Student: The target is a bacterial DUF6922 domain-containing protein, possibly just one domain of it: MQLSNTAFWDVDMAKMDEDQHADFIIARVFQYGLMSDIKAVIKHYDAQTINQALKNYRGLNRQTVNFAKVLGYL

The starting nanobody, numbered sequentially along the chain, is: QVQLVESGGGLVQPGGSLRLSCVASGFTLGDYVDNWFRQAPGKEREFVAGVWVAFDFDYYADSVKGRFTVSRDDAKNTVYLQMNSLKPEDTGVYYCKRANLFTDFELWGQGTQVTVSS

Modelled complex:
Amino acid sequence: MQLSNTAFWDVDMAKMDEDQHADFIIARVFQYGLMSDIKAVIKHYDAQTINQALKNYRGLNRQTVNFAKVLGYL
Amino acid sequence: QVQLVESGGGLVQPGGSLRLSCVASGFTLGDYVDNWFRQAPGKEREFVAGVWVAFDFDYYADSVKGRFTVSRDDAKNTVYLQMNSLKPEDTGVYYCKRANLFTDFELWGQGTQVTVSS
């Protein structure tokens, strides 16, 4: 999975694990990512994984929650 | 009054195909997403597929990837779900949903039954 650094300004992306850090990656991309990052996350993770990540993450802004609902993940 | 109406459900053998239609009556402005959900008895409604209209971007649950395809006929204001290689676990009521990205507006259909059984 190829991601820009747009949503990951405060971490070393080389140390991110797609499985271990899935909740963080999904939430950051949905809230701060480029459209290309969002599409990459949607293509990489199953819908149940995305749903659980967005339900568990505290601090999603209102626009991101609405966006996820419209896409069918919340 | 705006509404979504699903059709095309039925009884089919494993390995068979069905095409579901979702006809939208009324008028939808702006950027929207059309989704298909399904619900088996005693289970929660689950996401199946979606299409983000402005970007012509379709996406799928892993359980249906490669077997199901979403398409649209804008002239008929209709979204289709082509379901191939059907399995018993695909059995359920299939619902379409349309939601606008810039408002809290969303519409749900009443559902169409799909039964996959030998």

Tutor: All structures and binding outcomes here are computational estimates, and none has been measured.

Student: The first step is W52I+Y59T, in CDR2. Trp52 packs against target Met35, Phe67 and Leu71. Tyr59 contacts target Ile42, Leu71 and Tyr73 and hydrogen-bonds to Leu71's backbone. Does this strengthen or weaken the complex?

Tutor: It is predicted to weaken it greatly, leaving no reliable binding arrangement. Threonine probably cannot span tyrosine's reach, though either mutation could be responsible. The starting design remains the incumbent.

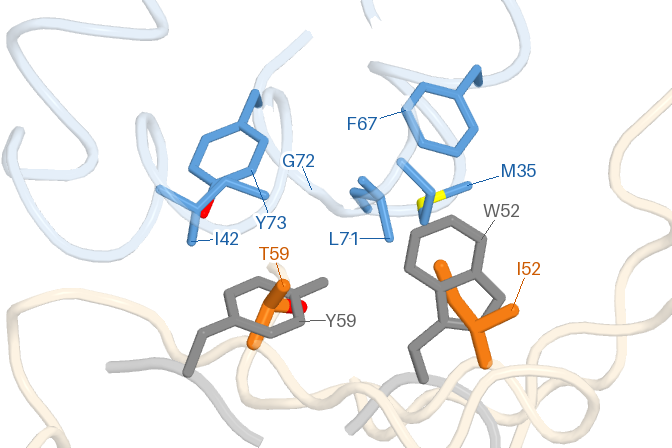
W52I+Y59T near target Met35, Ile42, Phe67 and Leu71, with old side chains gray, new ones orange and target residues blue. The close-ups each come from a single predicted structure, whose polar contacts are dashed; the text counts only contacts that most of the models share.

Student: Asp58's backbone hydrogen-bonds to target Lys43, while Asp104 in CDR3 grazes target Asn66. Can I order D58L+D104T without worrying about losing binding?

Tutor: No, predicted binding drops sharply, and the nanobody's placement becomes uncertain. Leucine could still make a backbone bond, so the contacts don't explain this. Perhaps aspartate helps shape CDR2.

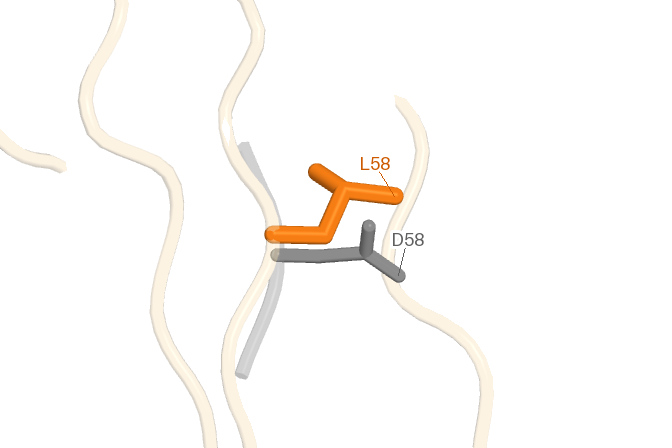
D58L, with no target residue close enough to draw.

Student: Is L29S+D104G predicted to bind more strongly? Leu29 in CDR1 has no steady target contact, and Asp104 only brushes target Asn66.

Tutor: Yes, it appears to, and it becomes the incumbent. Neither new residue holds a contact, but binder Phe55 gains a backbone hydrogen bond to target Lys39. The benefit may be indirect, through loop positioning, and I can't assign it to either mutation.

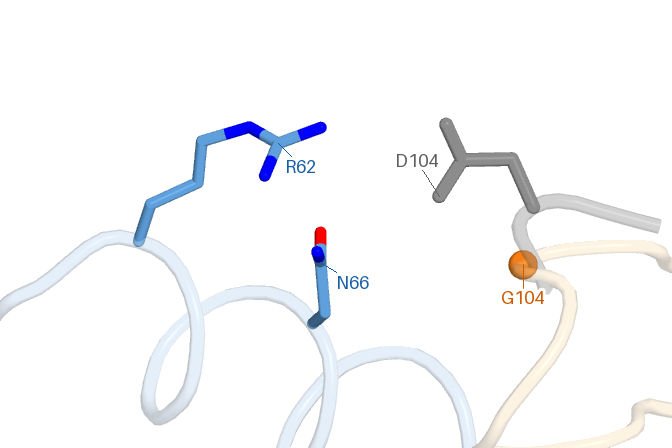
D104G near target Arg62 and Asn66.

Student: Asn35 hydrogen-bonds to the backbone of target Leu71 and Gly72, and Tyr59 to that of Leu71. Would swapping the incumbent for N35V+Y59F improve our hit?

Tutor: No, it's a major predicted setback, with no trustworthy complex. Neither new side chain can hydrogen-bond, so the target's backbone near the end of its helix plausibly loses two polar partners.

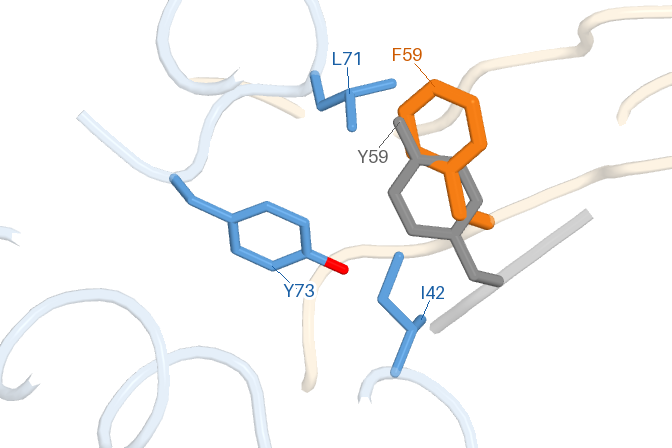
Y59F beside target Ile42, Leu71 and Tyr73.

Student: What verdict would you give D58K+Y59E? It replaces the residue bonded to target Lys43 and the ring against target Ile42, Leu71 and Tyr73.

Tutor: Very unfavourable; computed binding goes down and no convincing fit emerges. Glutamate would bring charge into a hydrophobic patch, and lysine might be repelled by the target's lysines.

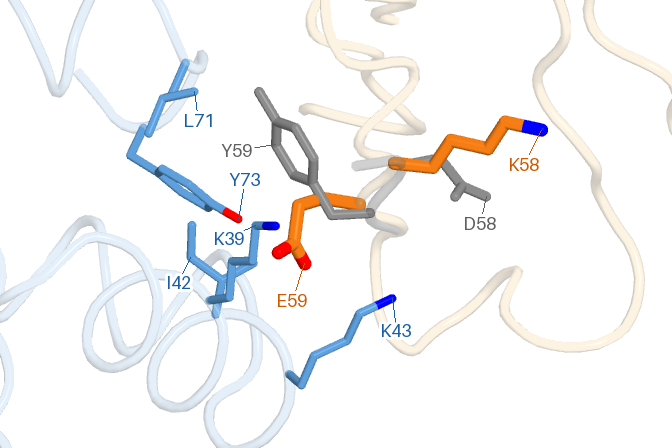
D58K+Y59E laid onto the incumbent's pose, near target Lys39, Ile42, Lys43, Leu71 and Tyr73.

Student: Trp52 covers target Met35, Phe67 and Leu71, and Leu101 in CDR3 meets target Phe67 and Val70. Does W52S+L101V strengthen or weaken the complex?

Tutor: It weakens it severely in the prediction, with no dependable docking. Shrinking both together may leave target Phe67 too exposed, although that doesn't show either residue is essential alone.

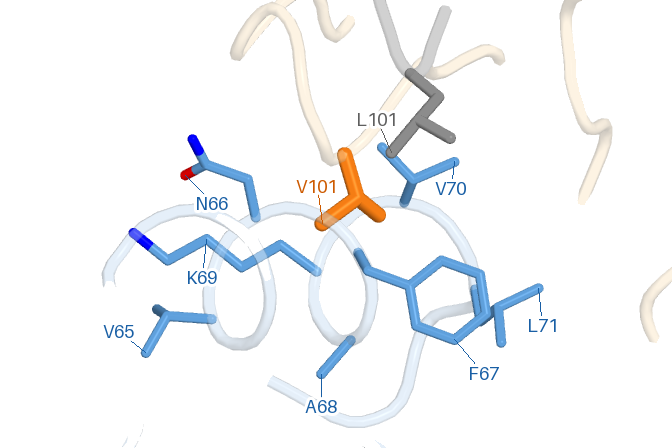
L101V laid onto the incumbent's pose, near target Phe67, Val70 and Leu71.

Student: Can I safely order F55M+F57Y+Y59I? Phe55 packs against target Met35, Phe57 against target Lys39, Ile42 and Lys43, and Tyr59 against target Ile42, Leu71 and Tyr73.

Tutor: No, expect far weaker binding; the model can't settle on a complex. Isoleucine lacks tyrosine's ring and hydroxyl, a plausible cause, but three contact residues change at once.

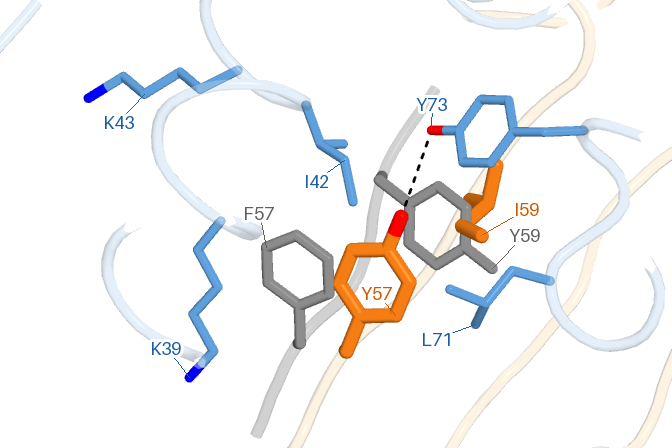
F57Y+Y59I near target Lys39, Ile42, Lys43, Leu71 and Tyr73.

Student: Is F55Y+Y59H predicted to bind more strongly? Phe55 rests on target Met35, and Tyr59 reaches the backbone of target Leu71.

Tutor: No, it appears much weaker, and its position is unresolved. Histidine may be too short for that hydrogen bond, and a hydroxyl at 55 may not suit the hydrophobic surroundings.

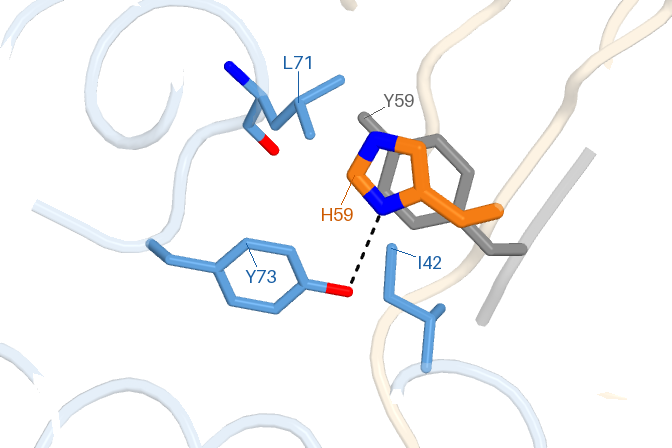
Y59H beside target Ile42, Leu71 and Tyr73.

Student: Would switching to W52S+F57L improve our hit? Trp52 lies against target Met35, Phe67 and Leu71, and Phe57 against target Lys39, Ile42 and Lys43.

Tutor: Yes, it's a predicted improvement and the new incumbent. Ser52 makes no steady contact, Leu57 only skims the old partners, and binder Leu101 loosens from target Val70. However, binder Phe55 now packs against target Phe67, perhaps using room the tryptophan vacates. Since W52S fares badly alongside L101V, its effect seems to depend on its neighbours.

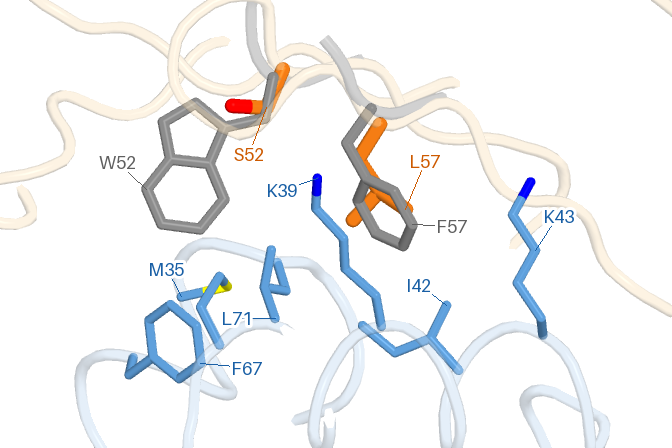
W52S+F57L near target Met35, Lys39, Ile42, Lys43, Phe67 and Leu71.

Student: What's your verdict on Y59W+A99M+N100W? Tyr59 packs and hydrogen-bonds at target Leu71. In CDR3, Ala99 sits against target Val70 and Asn100 grazes it.

Tutor: Strongly unfavourable; predicted binding falls, without a credible arrangement. Three larger side chains may crowd this surface, and tryptophan places its hydrogen-bond donor differently from tyrosine.

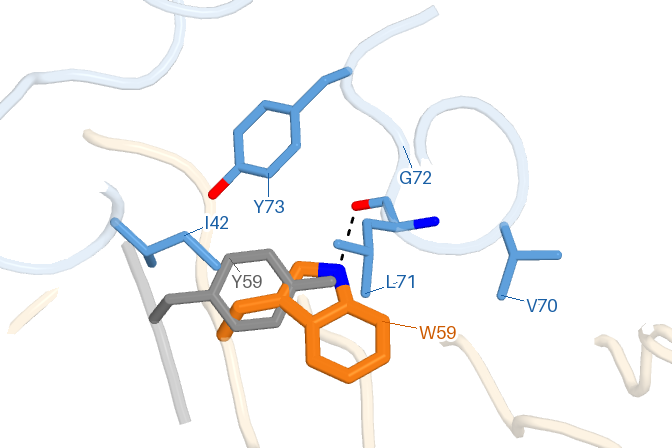
Y59W near target Ile42, Val70, Leu71, Gly72 and Tyr73.

Student: Asp56 lightly touches target Lys39, Leu57 skims target Lys39, Ile42 and Lys43, and Asp58's backbone bonds to that Lys43. Does D56Y+L57I+D58E strengthen or weaken the complex?

Tutor: It is predicted to weaken it greatly, and no clear binding mode remains. Three consecutive mutations may distort the loop, and losing Asp56 removes a negative charge near the target's lysines.

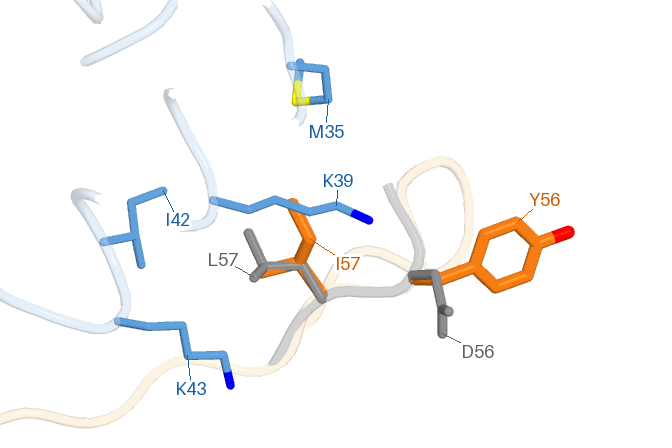
D56Y+L57I laid onto the incumbent's pose, near target Met35, Lys39, Ile42 and Lys43.

Student: Can I order A54Y+N100H+L101V without losing binding? Ala54 has no steady contact, Asn100 brushes target Val70, and Leu101 brushes target Phe67 and Val70.

Tutor: Yes, predicted binding improves, making this the incumbent. Tyr54 holds no contact, and His100 and Val101 just graze target Val70. Elsewhere, binder Phe55 adds packing with target Leu71, Leu57 settles against target Lys39, and Asp56's backbone hydrogen-bonds to that lysine. CDR2 seems better seated, though no single mutation earns the credit. Ser52 and Val101 now coexist, so their earlier result probably reflects the surrounding sequence.

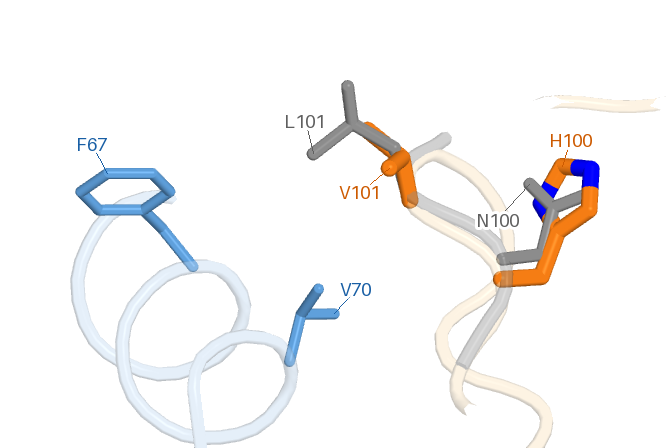
N100H+L101V near target Phe67 and Val70.

Student: Is Y59F+V101N+G104I predicted to bind more strongly? Tyr59 still bonds to target Leu71, while Val101 and Gly104 lightly touch target Val70.

Tutor: No, it appears far weaker, with no reliable placement. Losing tyrosine's hydroxyl is again a suspect, though both CDR3 mutations could contribute.

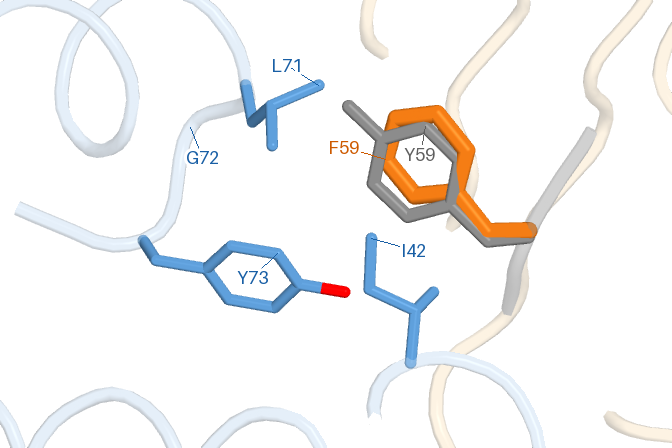
Y59F laid onto the incumbent's pose, near target Ile42, Leu71, Gly72 and Tyr73.

Student: Val33 in CDR1 packs against target Val70 and Leu71, Phe55 against target Met35, Phe67 and Leu71, and Tyr59 bonds to Leu71's backbone. Would adopting V33L+F55M+Y59F improve our hit?

Tutor: No, it's a large predicted setback, and the complex is poorly defined. All three positions meet target Leu71, so hydrophobicity alone probably cannot replace their shapes and the hydrogen bond.

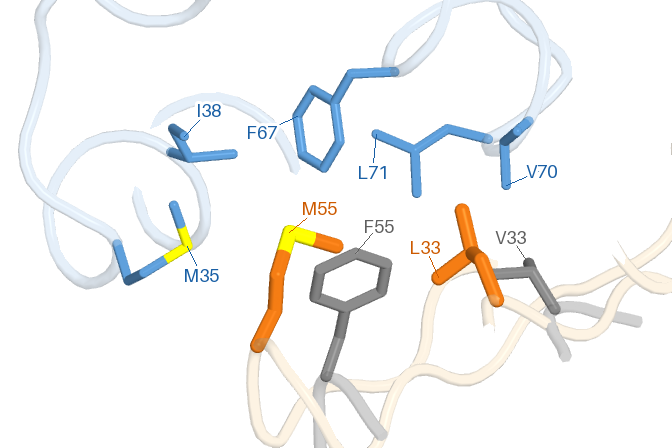
V33L+F55M near target Met35, Ile38, Phe67, Val70 and Leu71.

Student: What verdict would you give G30S+G104L+F105E? Gly30 and Phe105 have no steady target contacts, and Gly104 skims target Val70.

Tutor: Unfavourable; predicted binding goes down, so the incumbent stays. Leu104 packs against target Asn66, while Ser30 and Glu105 hold no contacts. That doesn't explain the decline; replacing two glycines and a phenylalanine might disturb the loops.

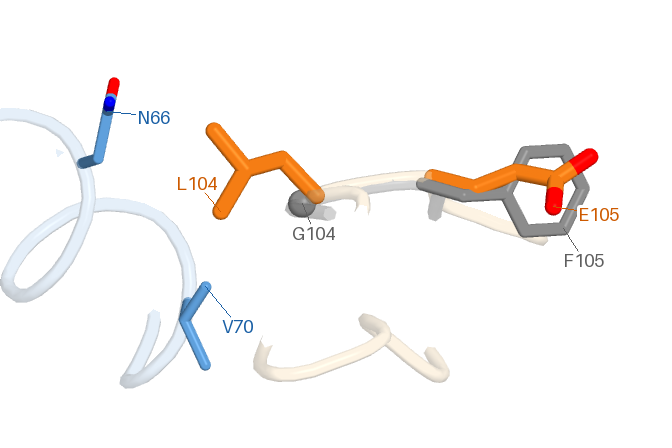
G104L+F105E near target Asn66 and Val70.

Student: Phe55 packs against target Met35, Phe67 and Leu71, and Leu57 against target Lys39. Does F55I+L57W strengthen or weaken the complex?

Tutor: It weakens it greatly in the prediction, leaving no believable fit. Isoleucine may not cover the patch as a flat ring does, and tryptophan may crowd the neighbouring target helix.

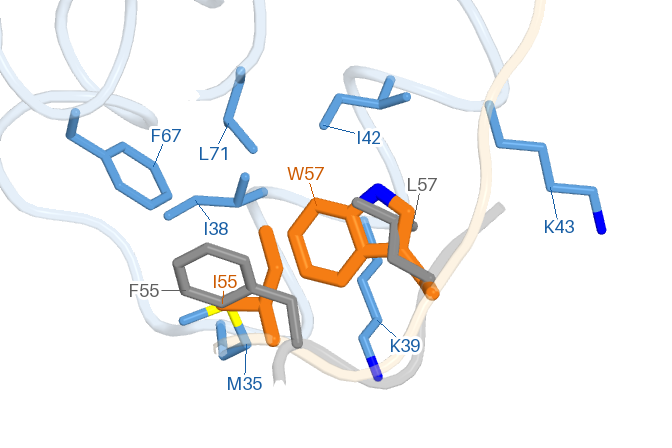
F55I+L57W near target Met35, Lys39, Ile42, Lys43, Phe67 and Leu71.

Student: Which design comes out best overall?

Tutor: The one carrying L29S+D104G, W52S+F57L and A54Y+N100H+L101V. It has a confidently modelled interface and is predicted to bind far better than the start: QVQLVESGGGLVQPGGSLRLSCVASGFTSGDYVDNWFRQAPGKEREFVAGVSVYFDLDYYADSVKGRFTVSRDDAKNTVYLQMNSLKPEDTGVYYCKRAHVFTGFELWGQGTQVTVSS

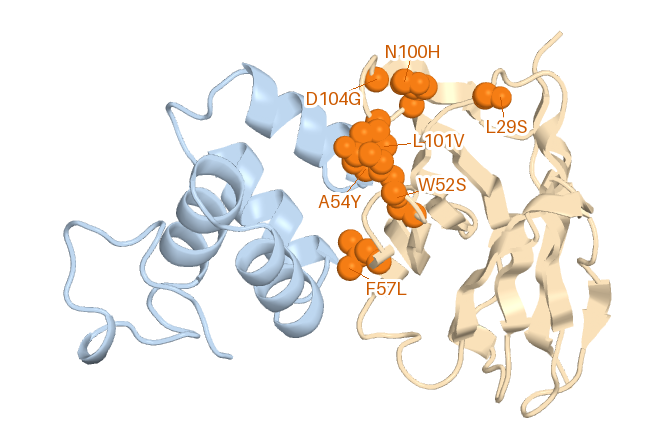
The final complex, with the target pale blue, the binder pale orange and side chains differing from the start as orange spheres.

Student: So what does this target want from a binder?

Tutor: The predictions favor close hydrophobic packing around target Leu71, bordered by hydrogen bonds. That means an aromatic Phe55 against target Met35, Phe67 and Leu71, compact Val33 and Ala99 against target Val70, and framework Phe37 and Phe47 against target Gly72 and Ala47.

They also favor polar side chains that reach the target's backbone: binder Asn35 and Tyr59 to Leu71, and binder Lys97 to Lys69. Tyr59's ring additionally covers target Ile42 and Tyr73. The CDR2 backbone bonds to target Lys39 and Lys43, so preserve that loop's shape.

Avoid replacing binder Tyr59, Phe55 or Asp58: every variant doing so has far worse predicted binding, although always with other mutations present. Avoid assuming that more bulk helps, too. The best design has smaller residues at binder positions 52, 57, 101 and 104, which in combination may let CDR2 sit more closely against the target.